# Fitting a minibinder to a hydrophobic patch on a sulfurtransferase

This site on the rhodanese-related sulfurtransferase from Acidobacteriaceae posed a problem of mixed chemistry: a binder had to cover aromatic, aliphatic and proline side chains while accommodating the backbone groups and polar residues around them.

The target sequence was: MDNFTWLESWYQKHCNGTWEHQFGITIETVDNPGWHVAIDLNDTPYAILPNYQILNESNGDSDWIRCNCIDGRFQGYGDPSKLGRIIQIFRTWIENF

The starting 63-residue minibinder was: SIKGEEAREFLRRLREVFPKRSEEVLEKLGVDPEDESYDFEVDIILDVDNNSLEIHATAHLKQ

A model of the two together, with the target as the first chain:
């Protein structure tokens, strides 16, 4: 299963009549340029994580990615080529607890 | 890394929420997360290319 279809399935699974009305997923561009992905983990088993930097990698201004969990929210940032990689990192984080 | 009371709370919740996944972490640690004589440190290491995640916990006597 490709990572985008996986993310769709993850979201569908957590739509329970309550979660999706308070929480959700944001995918947006930022002016670095780049991507910002935010995924709320509230009321999931993964809400147990405190503030944590999952990874932070840079090979210059055009090759960078940063992912963390802050206040019950997964956040990924990356250069314009990194959207799929951010989703892959989230998938790896979620599937391996 | 996660340190102090935040690490203790993480270990406590890992045991409650992911009991099977926490078994090896807590066995290696060898100290009950409720033991107030110790401080804890937790590192979570993600290997995206190998689709794996490791949780390493250590315990240190409080100063």
């Amino acid at each position: 299963m490709d990572n985008f279809t996986w993310l769709e399935s993850w979201y569908q699974k957590h739509c329970n009549g309550t979660w999706e009305h308070q929480f959700g997923i944001t995918i947006e561009t930022v002016d670095n340029p780049g991507w910002h992905v935010a995924i709320d983990l509230n009321d999931t088993p993964y809400a147990i994580l405190p503030n944590y930097q999952i990874l932070n990698e840079s090979n210059g201004d055009s090759d960078w990615i940063r992912c963390n969990c802050i206040d019950g929210r997964f956040q990924g940032y990356g250069d314009p080529s990194k959207l799929g990689r951010i989703i892959q990192i989230f998938r790896t984080w979620i599937e391996n607890f | 890394s996660i340190k102090g009371e935040e690490a203790r709370e993480f270990l406590r919740r890992l045991r409650e929420v992911f009991p099977k996944r926490s078994e090896e972490v807590l066995e290696k640690l060898g100290v009950d997360p409720e033991d107030e004589s110790y401080d804890f440190e937790v590192d979570i290491i993600l290997d995206v290319d190998n689709n794996s995640l490791e949780i390493h916990a250590t315990a240190h006597l409080k100063q």

All structures here were computed, and every binding outcome is a prediction drawn from a modelled interface, with nothing measured.

## The first strand and the helical flank

The first variant carried I44M, in the binder's first strand, and its predicted affinity was higher than that of the starting design. Like isoleucine, methionine made a backbone hydrogen bond to target Tyr52 and packed against Tyr52 and Trp93, but it also reached target Phe97. Its longer, more flexible side chain probably fitted this aromatic cluster better. I44M was carried forward.

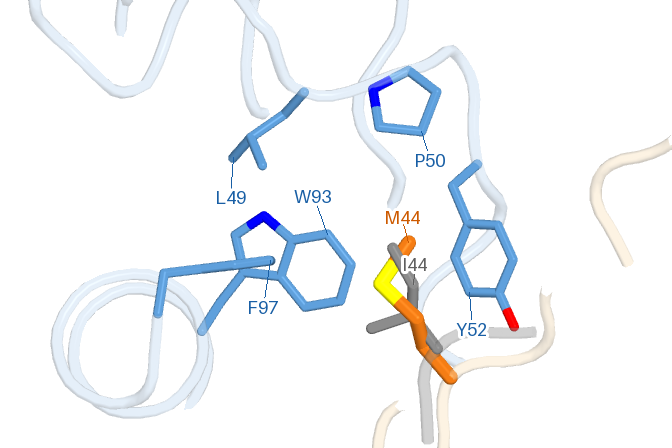
I44M beside target Tyr52, Trp93 and Phe97, with the old side chain in gray, the new one in orange and target residues in blue. In every panel, a dashed line is a polar contact in that particular model; some don't hold up in repeat predictions, and the text doesn't count them.

Grafting F10Y onto the best design so far greatly loosened its predicted grip. Phe10, in the binder's first helix, had rested against target Pro50 and Phe97, whereas tyrosine kept only Pro50. The added hydroxyl may have been hard to accommodate in such nonpolar surroundings, and a new contact between binder Leu14 and target Ile48 did not compensate.

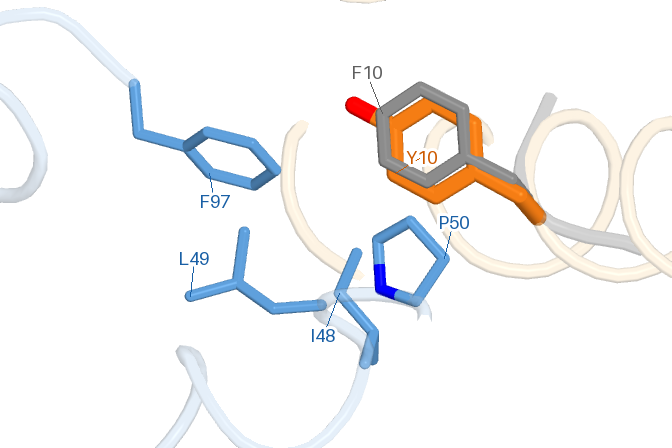
F10Y with target Ile48, Leu49, Pro50 and Phe97.

The model suggested that F18L, in the loop after that helix, left affinity far lower than before. The phenylalanine ring had spanned target Pro45, Tyr46, Ile48 and Phe97, but leucine reached only Phe97. Hydrophobicity alone was apparently insufficient without the breadth of the ring.

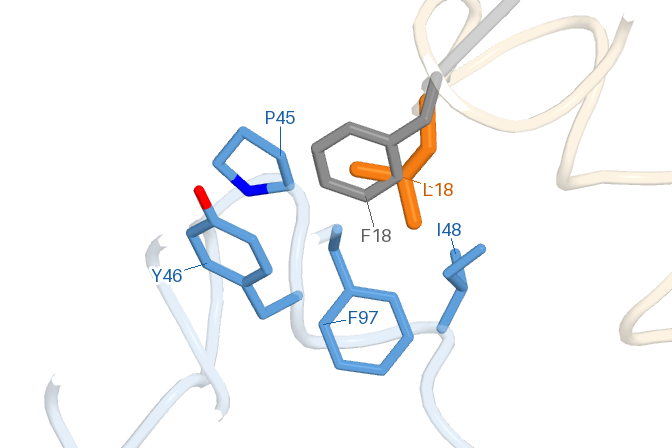
F18L with target Pro45, Tyr46, Ile48 and Phe97.

When L46Q was introduced into the first strand, the computed verdict was severe impairment. Leucine had covered target Ile54, Thr92 and Trp93. Glutamine let go of Ile54 and hydrogen-bonded to the backbone of target Ile89, a bond that probably did not repay the cost of stripping water from an amide.

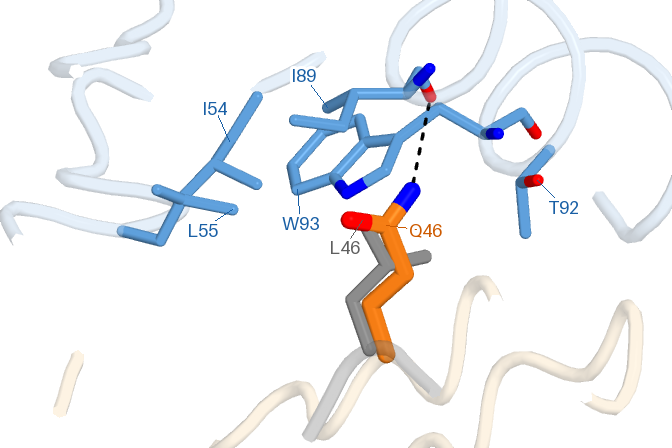
L46Q with target Ile54, Ile89, Thr92 and Trp93.

## The binder's amino end

For E6W, in the first helix, the direction of predicted binding was downward. Glutamate had only grazed target Pro50 and Asn51, and tryptophan found no lasting contact at all. The large ring added no packing, though the contacts did not explain the decline.

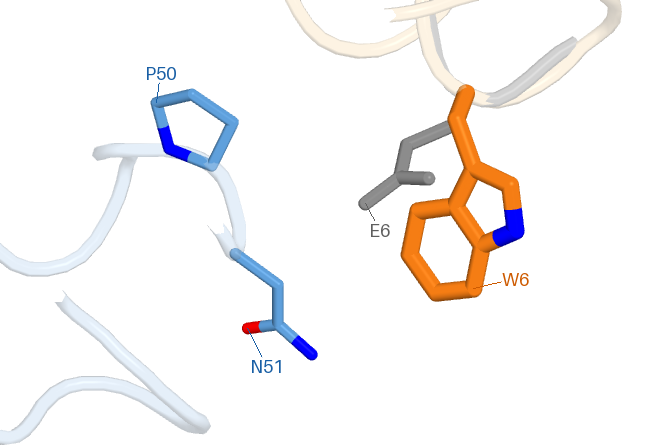
E6W with target Pro50 and Asn51.

Basically, S1G moved predicted binding almost nowhere. Serine and glycine both merely brushed target Tyr52, so the terminal side chain seemed to matter little. The binder kept Ser1.

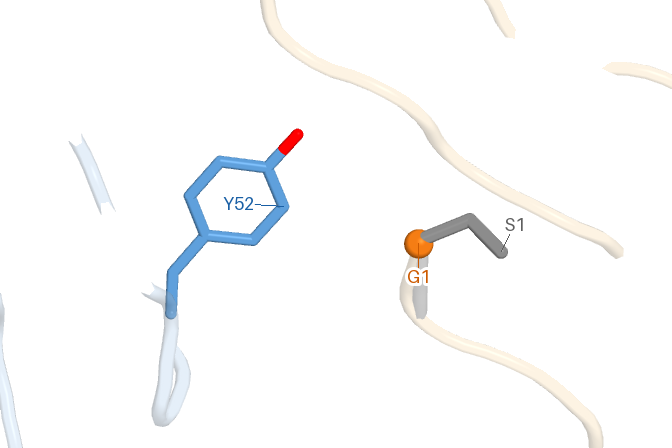
S1G with target Tyr52.

## Around the target's carboxyl end

The L53I variant, altered in the binder's second strand, had lower predicted affinity than the best design so far. Both isomers lay against target Trp93, Asn96 and Phe97, so their contacts offered no explanation. Isoleucine branches closer to the backbone and may have met the same surface less comfortably.

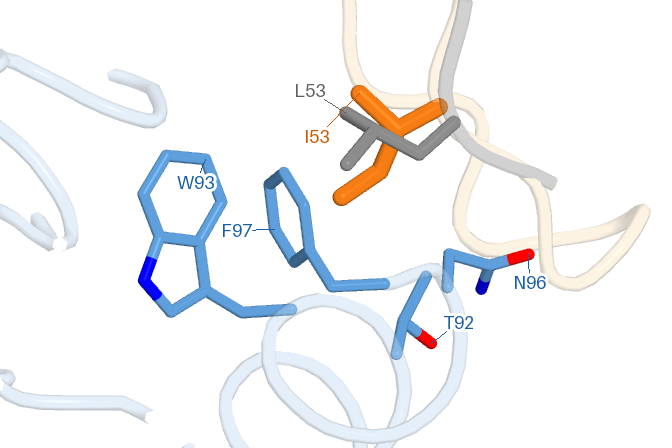
L53I with target Trp93, Asn96 and Phe97.

Putting L53R into the best design so far weakened its modelled hold. Arginine still lay on target Trp93 and Phe97 and added hydrogen bonds to the backbone of Trp93, Glu95 and Asn96. However, binder Met44 lost target Phe97, binder Leu46 lost target Ile54, and binder Asn51 lost its side-chain hydrogen bond to target Asn96. The new bonds seemingly came at the expense of the surrounding fit.

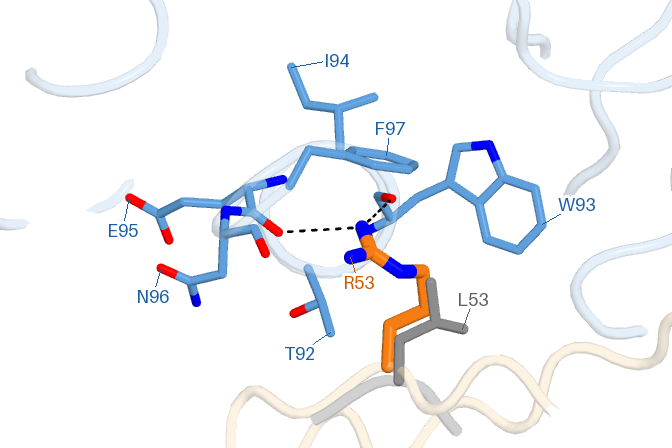
L53R with target Trp93, Glu95, Asn96 and Phe97.

According to the model, F18K left affinity lower than before. Lysine retained target Phe97 but gave up Pro45, Tyr46 and Ile48, while binder Val17, Arg21 and Met44 also lost contacts. A slender, charged chain was probably a poor replacement for a broad nonpolar face.

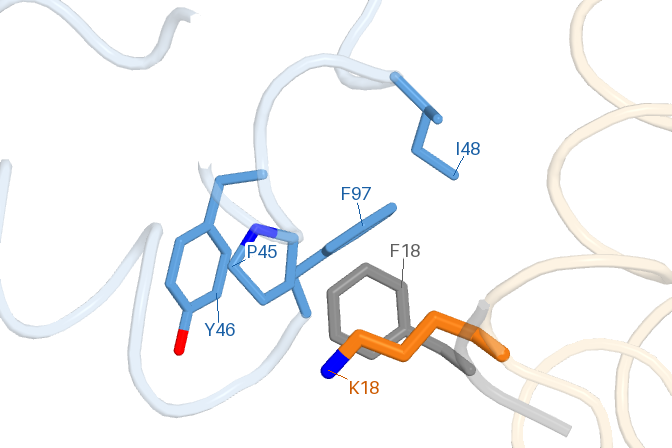
F18K with target Pro45, Tyr46, Ile48 and Phe97.

With L53F, the prediction for binding was essentially no change. The ring kept leucine's partners, target Trp93, Asn96 and Phe97. Binder Phe10 and Leu14 gained packing, while binder Met44 lost its backbone bond to target Tyr52 and its contacts with Trp93 and Phe97. These shifts may have cancelled out, and the binder kept Leu53.

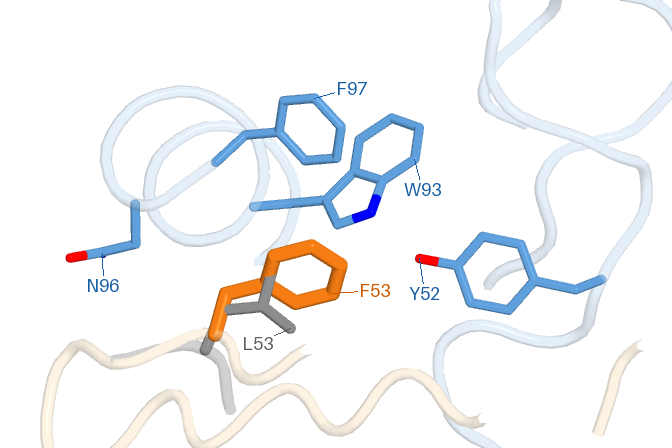
L53F with target Tyr52, Trp93, Asn96 and Phe97.

For R21K, in the binder's second helix, predicted binding went upward. Lysine did what arginine had done, lying against target Phe97 and hydrogen-bonding to the backbone of target Asn96. Meanwhile, Phe97 gained a contact with binder Leu14 and lost one with binder Met44. The smaller charged group may have sat more easily here, but the contacts gave no clear cause. The I44M/R21K variant became the best design so far.

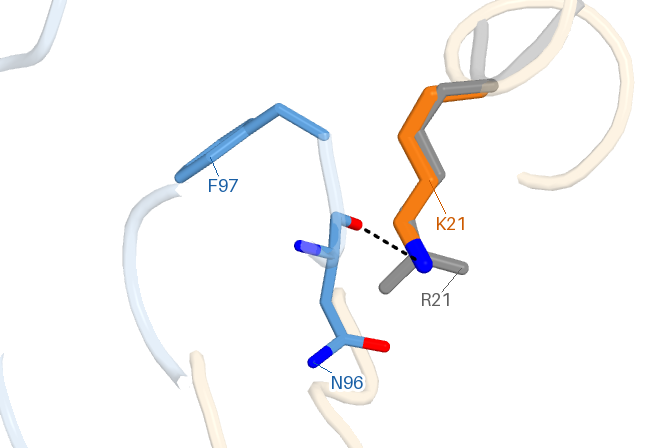
R21K with target Asn96 and Phe97.

## The target loop around Pro50

F10Y, now tested on top of I44M/R21K, pushed predicted binding downward. In this background phenylalanine touched target Ile48 and Pro50. Tyrosine traded Ile48 for Leu49, and binder Leu14 lost target Phe97. As before, the hydroxyl found no hydrogen-bond partner on the target, which may explain the penalty.

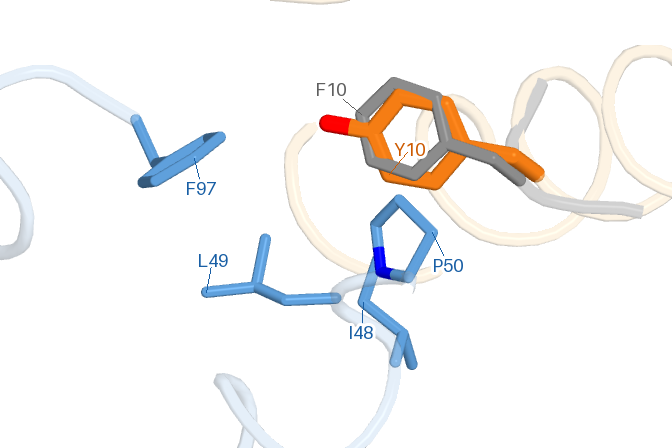
F10Y with target Ile48, Leu49, Pro50 and Phe97.

The I2V variant, altered in the binder's opening loop, had about the same predicted affinity as the best design so far. Valine still covered target Pro50 and Tyr52, suggesting that isoleucine's extra carbon was dispensable. Among other shifts, binder Glu6 gained a hydrogen bond to the backbone of target Asn51 and binder Met44 lost target Trp93. The substitution was not kept.

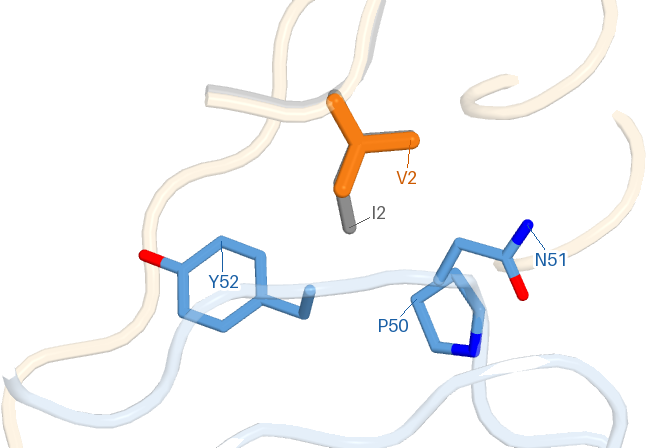
I2V with target Pro50, Asn51 and Tyr52.

## The surface around target Asn96 and Phe97

Adding N51R to the binder's second strand left its predicted grip about unchanged. Asparagine had bonded to target Asn96 through both backbone and side chain, and arginine kept only the backbone bond. The side-chain bond therefore seemed to contribute little. Binder Asn51 stayed.

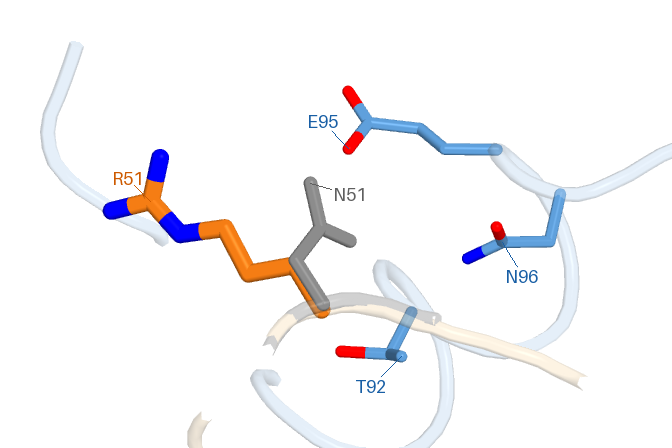
N51R with target Thr92, Glu95 and Asn96.

The model indicated that L53F, this time on I44M/R21K, lowered affinity. The ring kept target Trp93 and Phe97 but lost Asn96, while binder Met44 came off Trp93 and binder Ile55 came off Phe97. The extra bulk apparently disturbed its neighbours in both backgrounds, with a net cost only in this one.

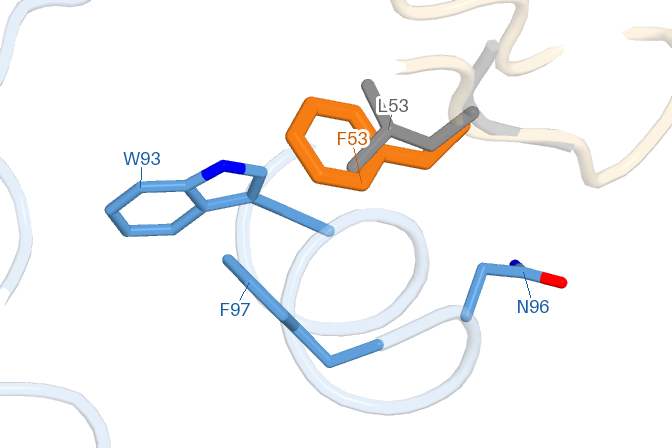
L53F with target Trp93, Asn96 and Phe97.

When F18H was introduced, the predicted result was a large loss of binding. Histidine touched target Phe97 and hydrogen-bonded to its backbone, but abandoned Pro45, Tyr46 and Ile48. Leucine and lysine had vacated the same patch, which suggested that covering it was the main contribution of binder Phe18.

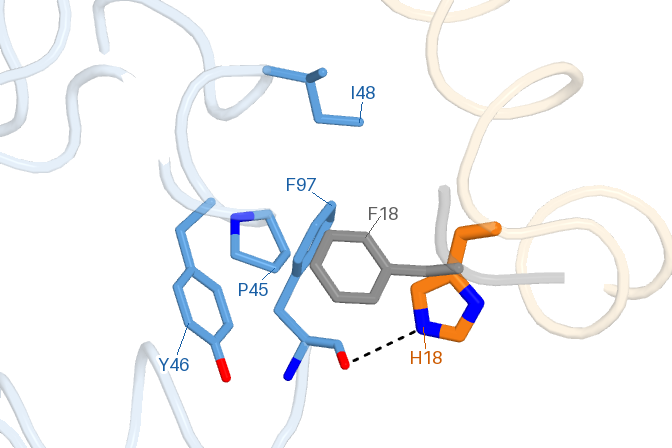
F18H with target Pro45, Tyr46, Ile48 and Phe97.

## The whole interface

The best design overall was I44M/R21K, which had a confidently modelled interface and was predicted to bind better than the start.

Its sequence was: SIKGEEAREFLRRLREVFPKKSEEVLEKLGVDPEDESYDFEVDMILDVDNNSLEIHATAHLKQ

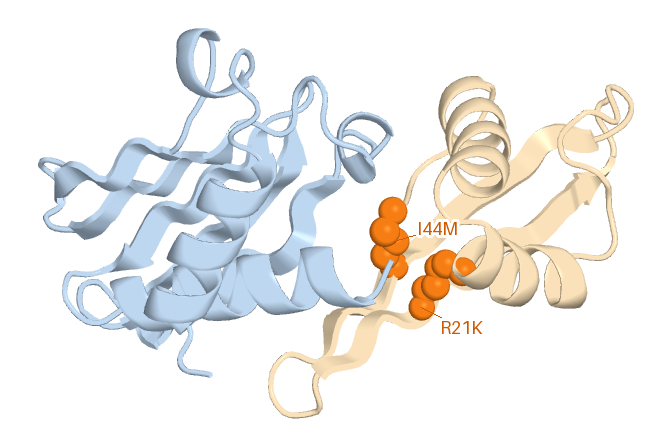
The final complex, with the target in pale blue, the binder in pale orange and the I44M/R21K side chains as orange spheres.

The predictions favored a closely fitted nonpolar surface. On the binder's helical side, that meant phenylalanine at position 18 to span target Pro45, Tyr46, Ile48 and Phe97, and phenylalanine at 10 against target Pro50. On its strands, they favored methionine at 44 against target Tyr52 and Trp93, with leucines at 46 and 53 also meeting Trp93. Lysine was preferred to arginine at binder position 21, beside target Asn96 and Phe97. Binder Val48 packed against target Arg85, Gln88 and Ile89, and binder Asp49 formed a salt bridge with Arg85, but neither was varied.

Binder positions 1, 2 and 51 tolerated the substitutions tried. The predictions argued against a hydroxyl on the ring at 10, tryptophan at 6, smaller or more polar residues at 18, and altered branching or extra bulk at 53. They also disfavored trading packing for new hydrogen bonds at 18, 46 and 53.